The target is a bacterial DUF4286 domain-containing protein.

Target sequence: MNLSPVYYEVNIEVQKDIYEEYMAWLQAHIQKMLAIPGFEKADLSEKNARGKYQLVVLYQLASKDYLDQYFENHAPLMRQEAFTRFGEKVKIERRILEA

Starting minibinder: SVEEAMAKGLELFREIRKMFERLDEIVEEEAEKEESEEEKEEKREELDVEEVVIVSYTKNSPNLPSGVSLKSKSPRMLRIARRMLREVLRKVFN

Co-folded model of the target and the binder:
Amino acid sequence: MNLSPVYYEVNIEVQKDIYEEYMAWLQAHIQKMLAIPGFEKADLSEKNARGKYQLVVLYQLASKDYLDQYFENHAPLMRQEAFTRFGEKVKIERRILEA
Amino acid sequence: SVEEAMAKGLELFREIRKMFERLDEIVEEEAEKEESEEEKEEKREELDVEEVVIVSYTKNSPNLPSGVSLKSKSPRMLRIARRMLREVLRKVFN
């Protein structure tokens, strides 16, 4: 029986002056996310748009149920952690991508 | 160690950023040869290089690059970018 993976995409525009601090924080944050049940993989990429600093984290989860559990049990704290530290210096858009 | 892998990850992304800045300089040099702003923007789109995937993480893996996908409509720019990327990887991991 094959579970249907689901993807949680986080698109991040980060201000240049905090880029290195943000990247250090993000690497640690990704490890915290991967410890949450159902999270299997994270792909961190950087997009180039002529000087804009855009990052994408694509999380793969084993199933939609695991993603729902993340939103119910973990997401408020994880989002608060990012907002408390960086505030409006980062702009974040989130999408759910089903197979 | 985890600390060494994270430091290498930061160094990698720093060098990738420098690579993109250099590629953008090349694109701007070529675009400035055109006469109109419309022609310059068309040249920029033609020569643009886009990065897609740099690093994958799993629960039991250190923070290591898993692959890089370079994308451009220009075979010349792809050759240049691939050469630069090889130099970046050598610098960071050598």

Every structure here is predicted, and every verdict on binding is computed from those structures rather than measured.

Q: How would you describe the impact on binding of aspartate in place of the binder's Glu41?

A: Negligible, by prediction. The shorter acid loses the second helix's salt bridge to target Arg50, but binder Asp24 and Glu28 form their own, perhaps compensating. The starting design remains the reference, on which variants are built and against which they are judged.

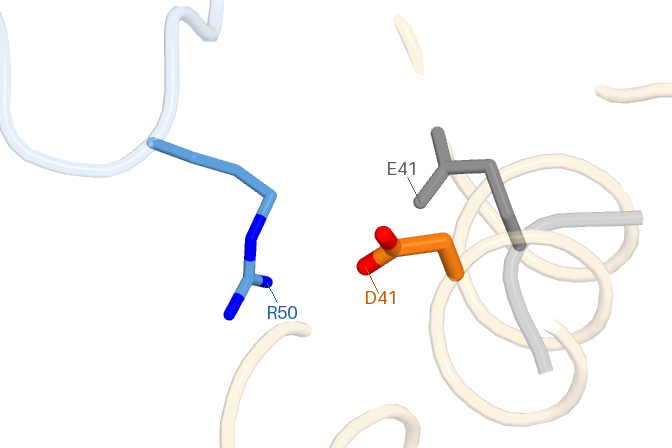
Aspartate in place of Glu41 near target Arg50, with the old side chain gray, the new one orange and target residues blue. The close-ups each come from a single predicted structure, whose polar contacts are dashed; only those that persist from model to model count as bonds in the text.

Q: Judge the variant with glutamine in place of Arg17 and lysine in place of Tyr57: does binding drop?

A: Yes, predicted binding drops sharply, and no reliable docking emerges. In the reference, binder Arg17 forms a salt bridge with target Glu46, while Tyr57 lies against target Ile30, Ala42 and Leu44. Losing an ion pair or pushing a charge into that nonpolar patch could each be responsible. Neither replacement is kept.

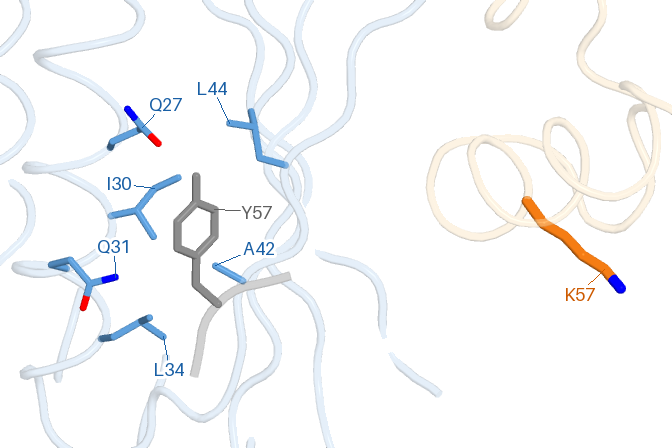
Lysine in place of Tyr57, overlaid on the earlier pose, near target Ile30, Ala42 and Leu44.

Q: Is binding preserved with histidine in place of Phe20 and glutamate in place of Asp48?

A: Preserved and improved, the prediction says. On the first helix, His20 keeps phenylalanine's contact with target Asn48, adds Ala49, and uses its polar ring to hydrogen-bond to the backbone of Arg50 and Gly51. In a binder loop, the longer Glu48 forms a salt bridge with target Arg50, which aspartate only grazed. Either may help, and the pair enters the reference.

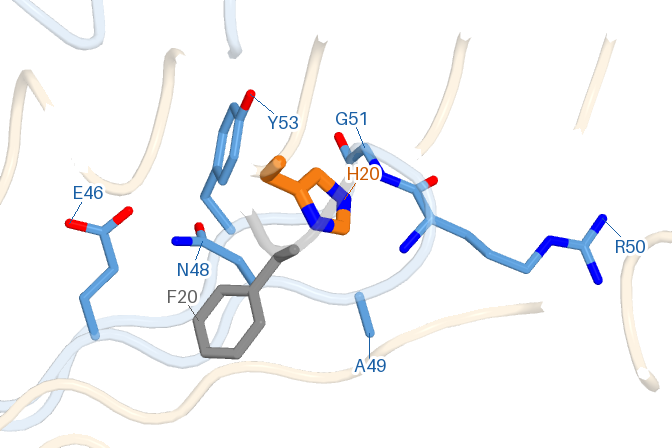
Histidine in place of Phe20, near target Asn48, Ala49, Arg50 and Gly51.

Q: Gain, loss or no change from leucine in place of Met6 and histidine in place of Val55?

A: A large predicted loss. Met6 rests on target Gln27, Ala28 and Gln31, whereas leucine reaches only Gln27. His55 retains the backbone hydrogen bond to target Leu44 but may suit the binder's first strand less well. The effects cannot be separated, and the reference stands.

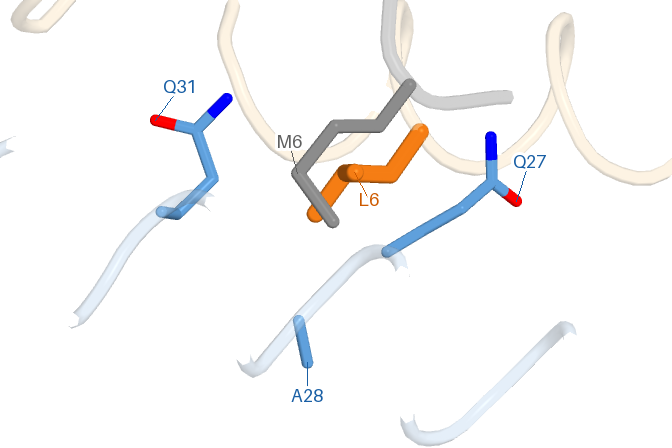
Leucine in place of Met6, near target Gln27, Ala28 and Gln31.

Q: What is the impact of tryptophan in place of Phe13 and glutamate in place of Lys59?

A: Negative, as modelled, so both are dropped. Trp13 touches the same target residues as phenylalanine, Met23, Leu44 and Glu46, so its bulk finds no new partner. In a binder loop, Glu59 loses lysine's backbone hydrogen bond with target Glu40, possibly through charge repulsion. Either could be costly.

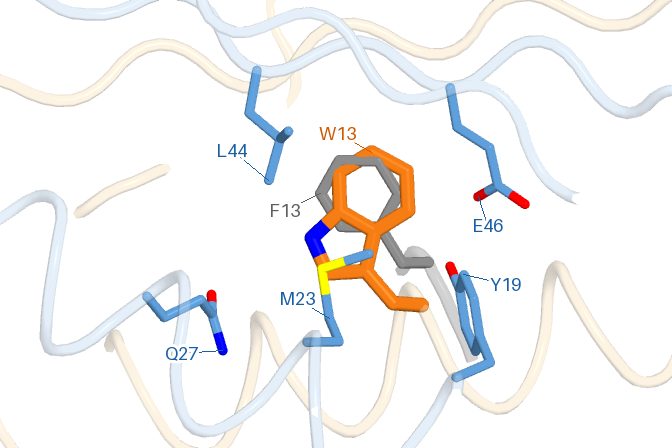
Tryptophan in place of Phe13, near target Met23, Leu44 and Glu46.

Q: Judge alanine in place of Arg17: does binding drop?

A: Yes, it is predicted to drop, and arginine stays. Alanine still touches target Tyr19 and Tyr53 but cannot form arginine's salt bridges to Glu20 and Glu46. Positive charge appears to matter at this point on the first helix.

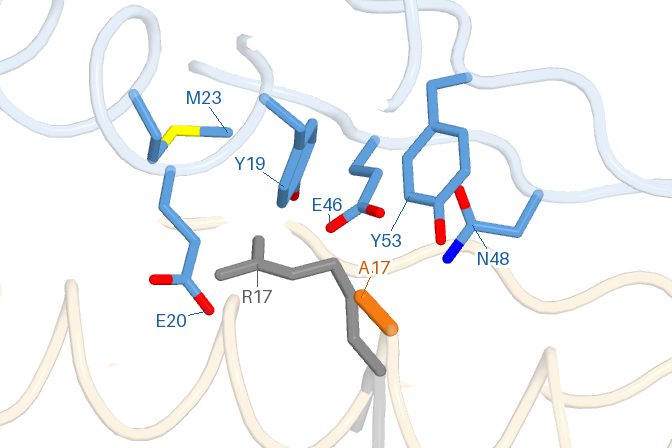
Alanine in place of Arg17, near target Tyr19, Glu20, Glu46 and Tyr53.

Q: Is binding preserved with tryptophan in place of Arg17?

A: No, computed binding is reduced. The ring contacts target Lys16, Tyr19 and Tyr53 and hydrogen-bonds to Tyr53, yet both of arginine's salt bridges disappear, as does the one from binder Glu48 to target Arg50. Extra packing apparently cannot substitute for charge, and the reference is unchanged.

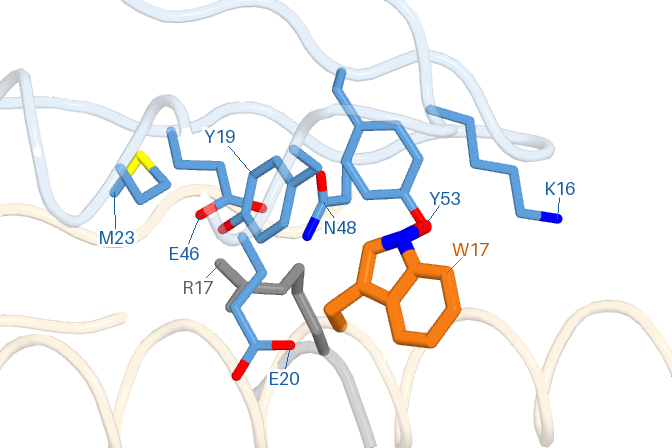
Tryptophan in place of Arg17, near target Lys16, Tyr19 and Tyr53.

Q: Gain, loss or no change from alanine in place of Val55?

A: A predicted loss, so valine stays. The backbone bond to target Leu44 survives, but binder Tyr57 loses its hydrogen bond to target Gln27, and binder Met6 leaves target Gln31. Valine's branched side chain may help indirectly by steadying the strand.

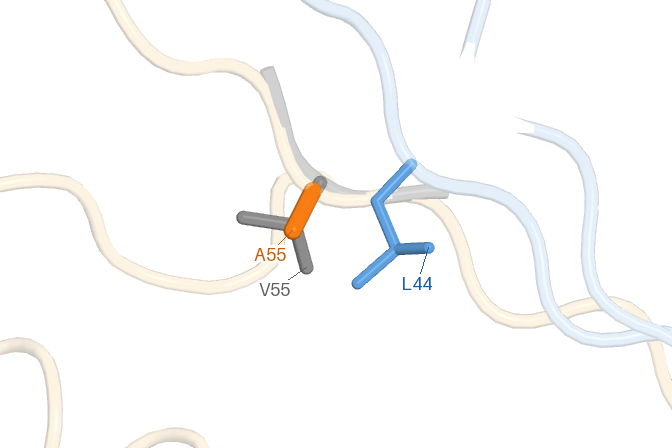
Alanine in place of Val55, near target Leu44.

Q: How would you describe the impact of phenylalanine in place of Ile54 and arginine in place of Lys59?

A: Negligible, as computed. Phe54 meets target Ser45 just as isoleucine does. Arg59 trades the backbone bond with target Glu40 for hydrogen bonds to the backbone of Leu34 and Phe39, while binder Arg17 loses its bridge to target Glu20. Neither replacement is adopted.

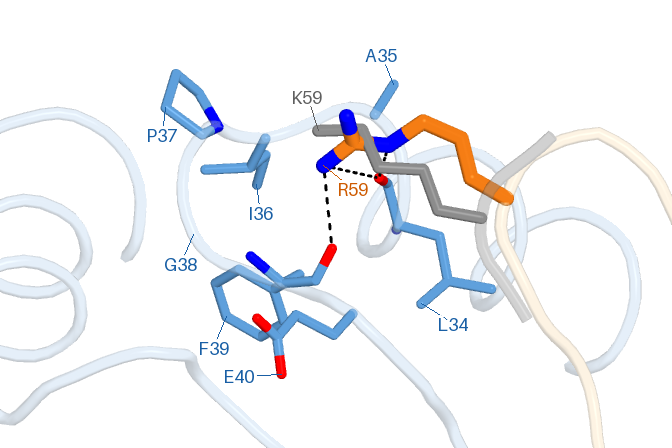
Arginine in place of Lys59, near target Leu34, Phe39 and Glu40.

Q: Judge glutamine in place of Met6: does binding drop?

A: No, predicted binding climbs, and this becomes the reference. Glutamine merely brushes target Gln27 and Gln31, where methionine sat snugly, so its own contacts do not explain the gain. Shifts elsewhere might: binder Leu10, Arg17 and Ile54 now press against target Gln27, Glu46 and Asp43, respectively.

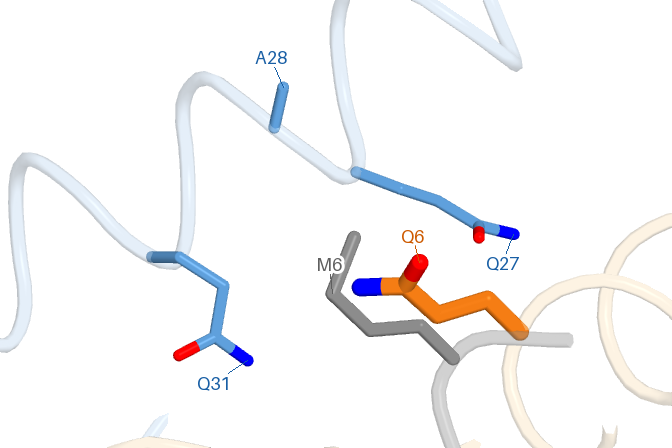
Glutamine in place of Met6, near target Gln27, Ala28 and Gln31.

Q: Is binding preserved with valine in place of His20 and tyrosine in place of Val55?

A: No, expected binding is greatly reduced, and the binder's placement becomes uncertain. Valine's side chain cannot reproduce histidine's hydrogen bonds to the target's backbone at Arg50 and Gly51, and tyrosine may crowd the paired strands. These remain guesses, and both replacements are discarded.

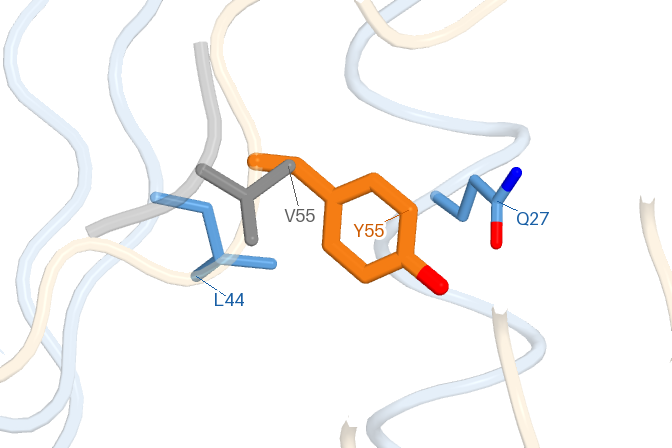
Tyrosine in place of Val55, near target Gln27 and Leu44.

Q: Gain, loss or no change from glutamine in place of Arg17 and leucine in place of Glu50?

A: A large predicted loss, with no trustworthy complex to inspect. In the reference, which stands, binder Arg17 pairs with target Glu46 and binder Glu50 with target Lys47. Removing both charges plausibly releases two anchors at once.

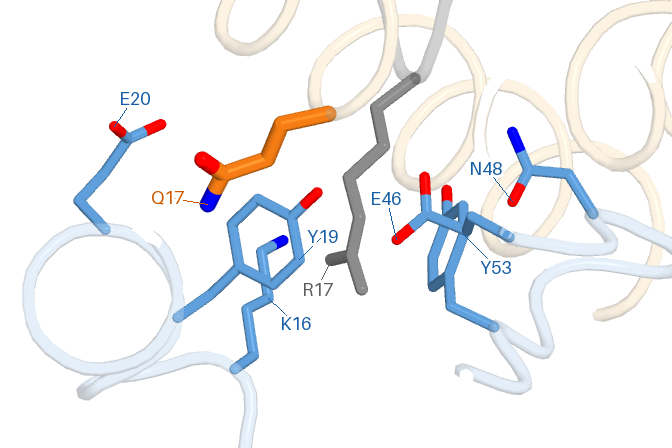
Glutamine in place of Arg17, overlaid on the earlier pose, near target Tyr19, Glu46 and Tyr53.

Q: What is the impact of lysine in place of Arg14 and leucine in place of Glu21?

A: Negligible, by prediction, and neither is kept. Lys14 gives up arginine's salt bridge to target Glu20, and Leu21 loses a glancing contact with target Tyr53. These two contacts from the first helix seem dispensable.

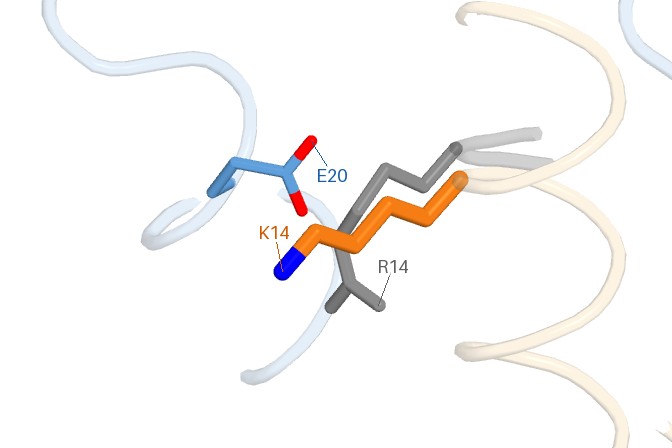
Lysine in place of Arg14, near target Glu20.

Q: Judge methionine in place of Asp24 with phenylalanine in place of Tyr57: does binding drop?

A: No, modelled binding climbs, and both join the reference. On the first helix, Met24 exchanges a hydrogen bond to the backbone of target Gly51 for packing against Arg50. Lacking a hydroxyl, Phe57 loses the hydrogen bond to target Gln27, but it still lies against Gln27, Ile30 and Ala42 and adds Leu44. Better nonpolar packing at either site may explain the gain.

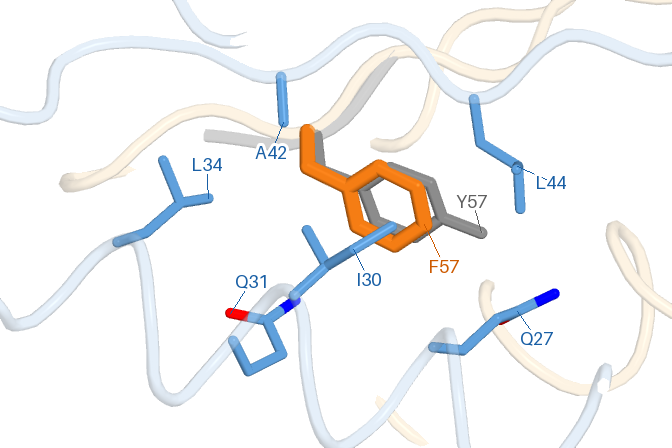
Phenylalanine in place of Tyr57, near target Gln27, Ile30, Ala42 and Leu44.

Q: Is binding preserved with alanine in place of Phe13 and isoleucine in place of Glu51?

A: No, it is predicted to fall steeply, so the reference stands. Ala13 loses target Met23 and Leu44 and scarcely reaches Glu46, probably leaving a gap. On the strand, Ile51 keeps the backbone bond with target Asn48 but no longer nestles against it. Both may contribute.

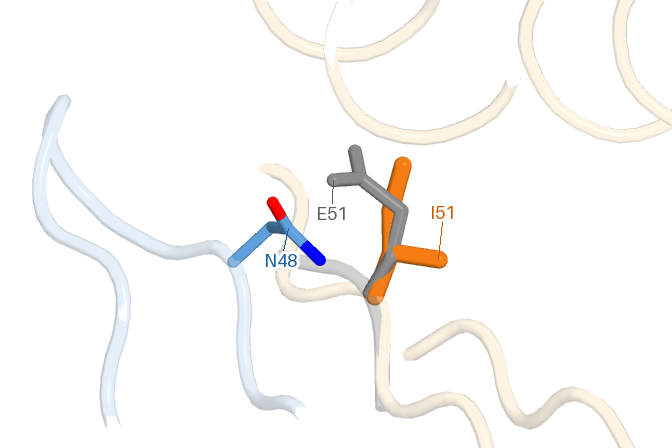
Isoleucine in place of Glu51, near target Asn48.

Q: Gain, loss or no change from aspartate in place of Met24 and phenylalanine in place of Ile54?

A: A large computed loss, and neither is retained. Asp24 swaps packing against target Arg50 for its earlier bond to Gly51, while Phe54 meets target Ser45 instead of Asp43. Each residue has appeared before without obvious harm, and the contacts do not readily explain so steep a fall.

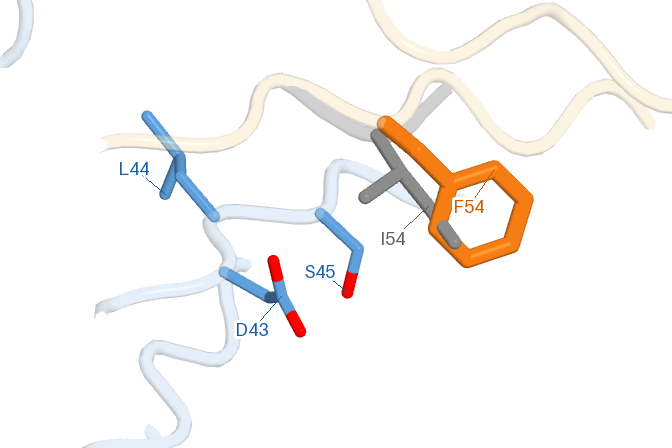
Phenylalanine in place of Ile54, near target Asp43, Leu44 and Ser45.

Q: How would you describe the impact of glutamine in place of Glu41 and asparagine in place of Glu50?

A: Strongly negative, as predicted, so both glutamates stay. The neutral amides lose the salt bridges to target Arg50 and Lys47, respectively, although binder Asn50 still touches Lys47. This basic stretch of the target seems to favor acidic partners.

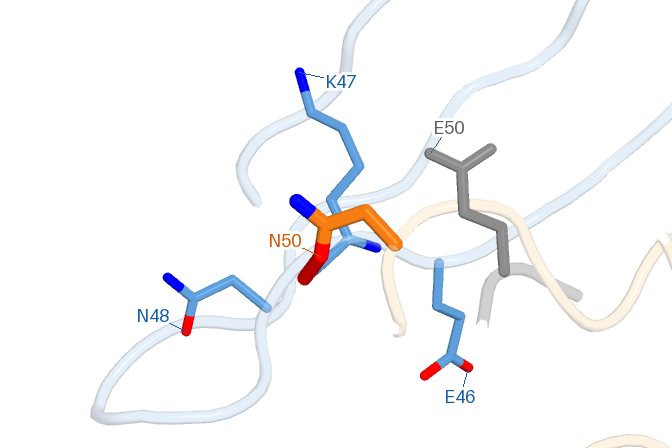
Asparagine in place of Glu50, with the old binder overlaid on the new pose, near target Glu46, Lys47 and Asn48.

Q: Judge histidine in place of Phe13 with glutamine in place of Glu41: does binding drop?

A: Yes, predicted binding drops sharply, and the reference holds. His13 keeps target Met23 and hydrogen-bonds to Glu46 but loses Leu44, while binder Gln41 again forfeits the bridge to target Arg50. A polar ring may suit this greasy spot poorly, though neither replacement is tested alone.

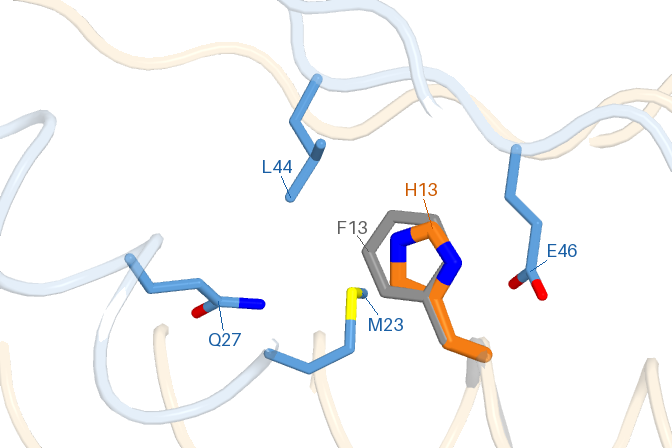
Histidine in place of Phe13, near target Met23, Leu44 and Glu46.

The best design overall differs from the start by Gln6, His20, Met24, Glu48 and Phe57. It is predicted to bind far better, with a confidently modelled interface.

Final sequence: SVEEAQAKGLELFREIRKMHERLMEIVEEEAEKEESEEEKEEKREELEVEEVVIVSFTKNSPNLPSGVSLKSKSPRMLRIARRMLREVLRKVFN

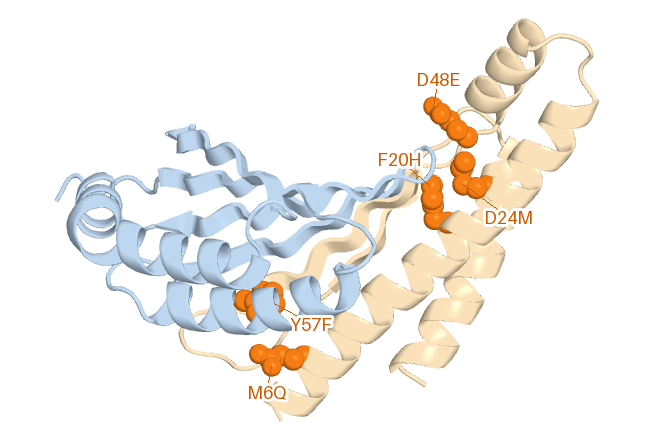
The final complex, with the target pale blue, the binder pale orange and side chains that differ from the start as orange spheres.

What, then, does this target want? The predictions favor a binder strand whose positions 51, 53, 55 and 57 pair through the backbone with target Asn48, Glu46, Leu44 and Ala42. Valine suits position 55, and an aromatic ring at 57 covers the patch around target Ile30. On the first helix, they favor glutamine over methionine at 6, phenylalanine at 13 against target Met23 and Leu44, and arginine at 17 between target Glu20 and Glu46. Around target Lys47 to Gly51, they favor a hydrogen-bonding histidine at 20, methionine at 24 and glutamates at 41, 48 and 50.

The clearest things to avoid, each predicted to weaken binding alone, are alanine or tryptophan at 17 and alanine at 55. Paired replacements also argue, less directly, against resizing the ring at 13 or making it polar, adding bulk at 55, putting a charge at 57, and neutralizing the acids that face target Lys47 and Arg50.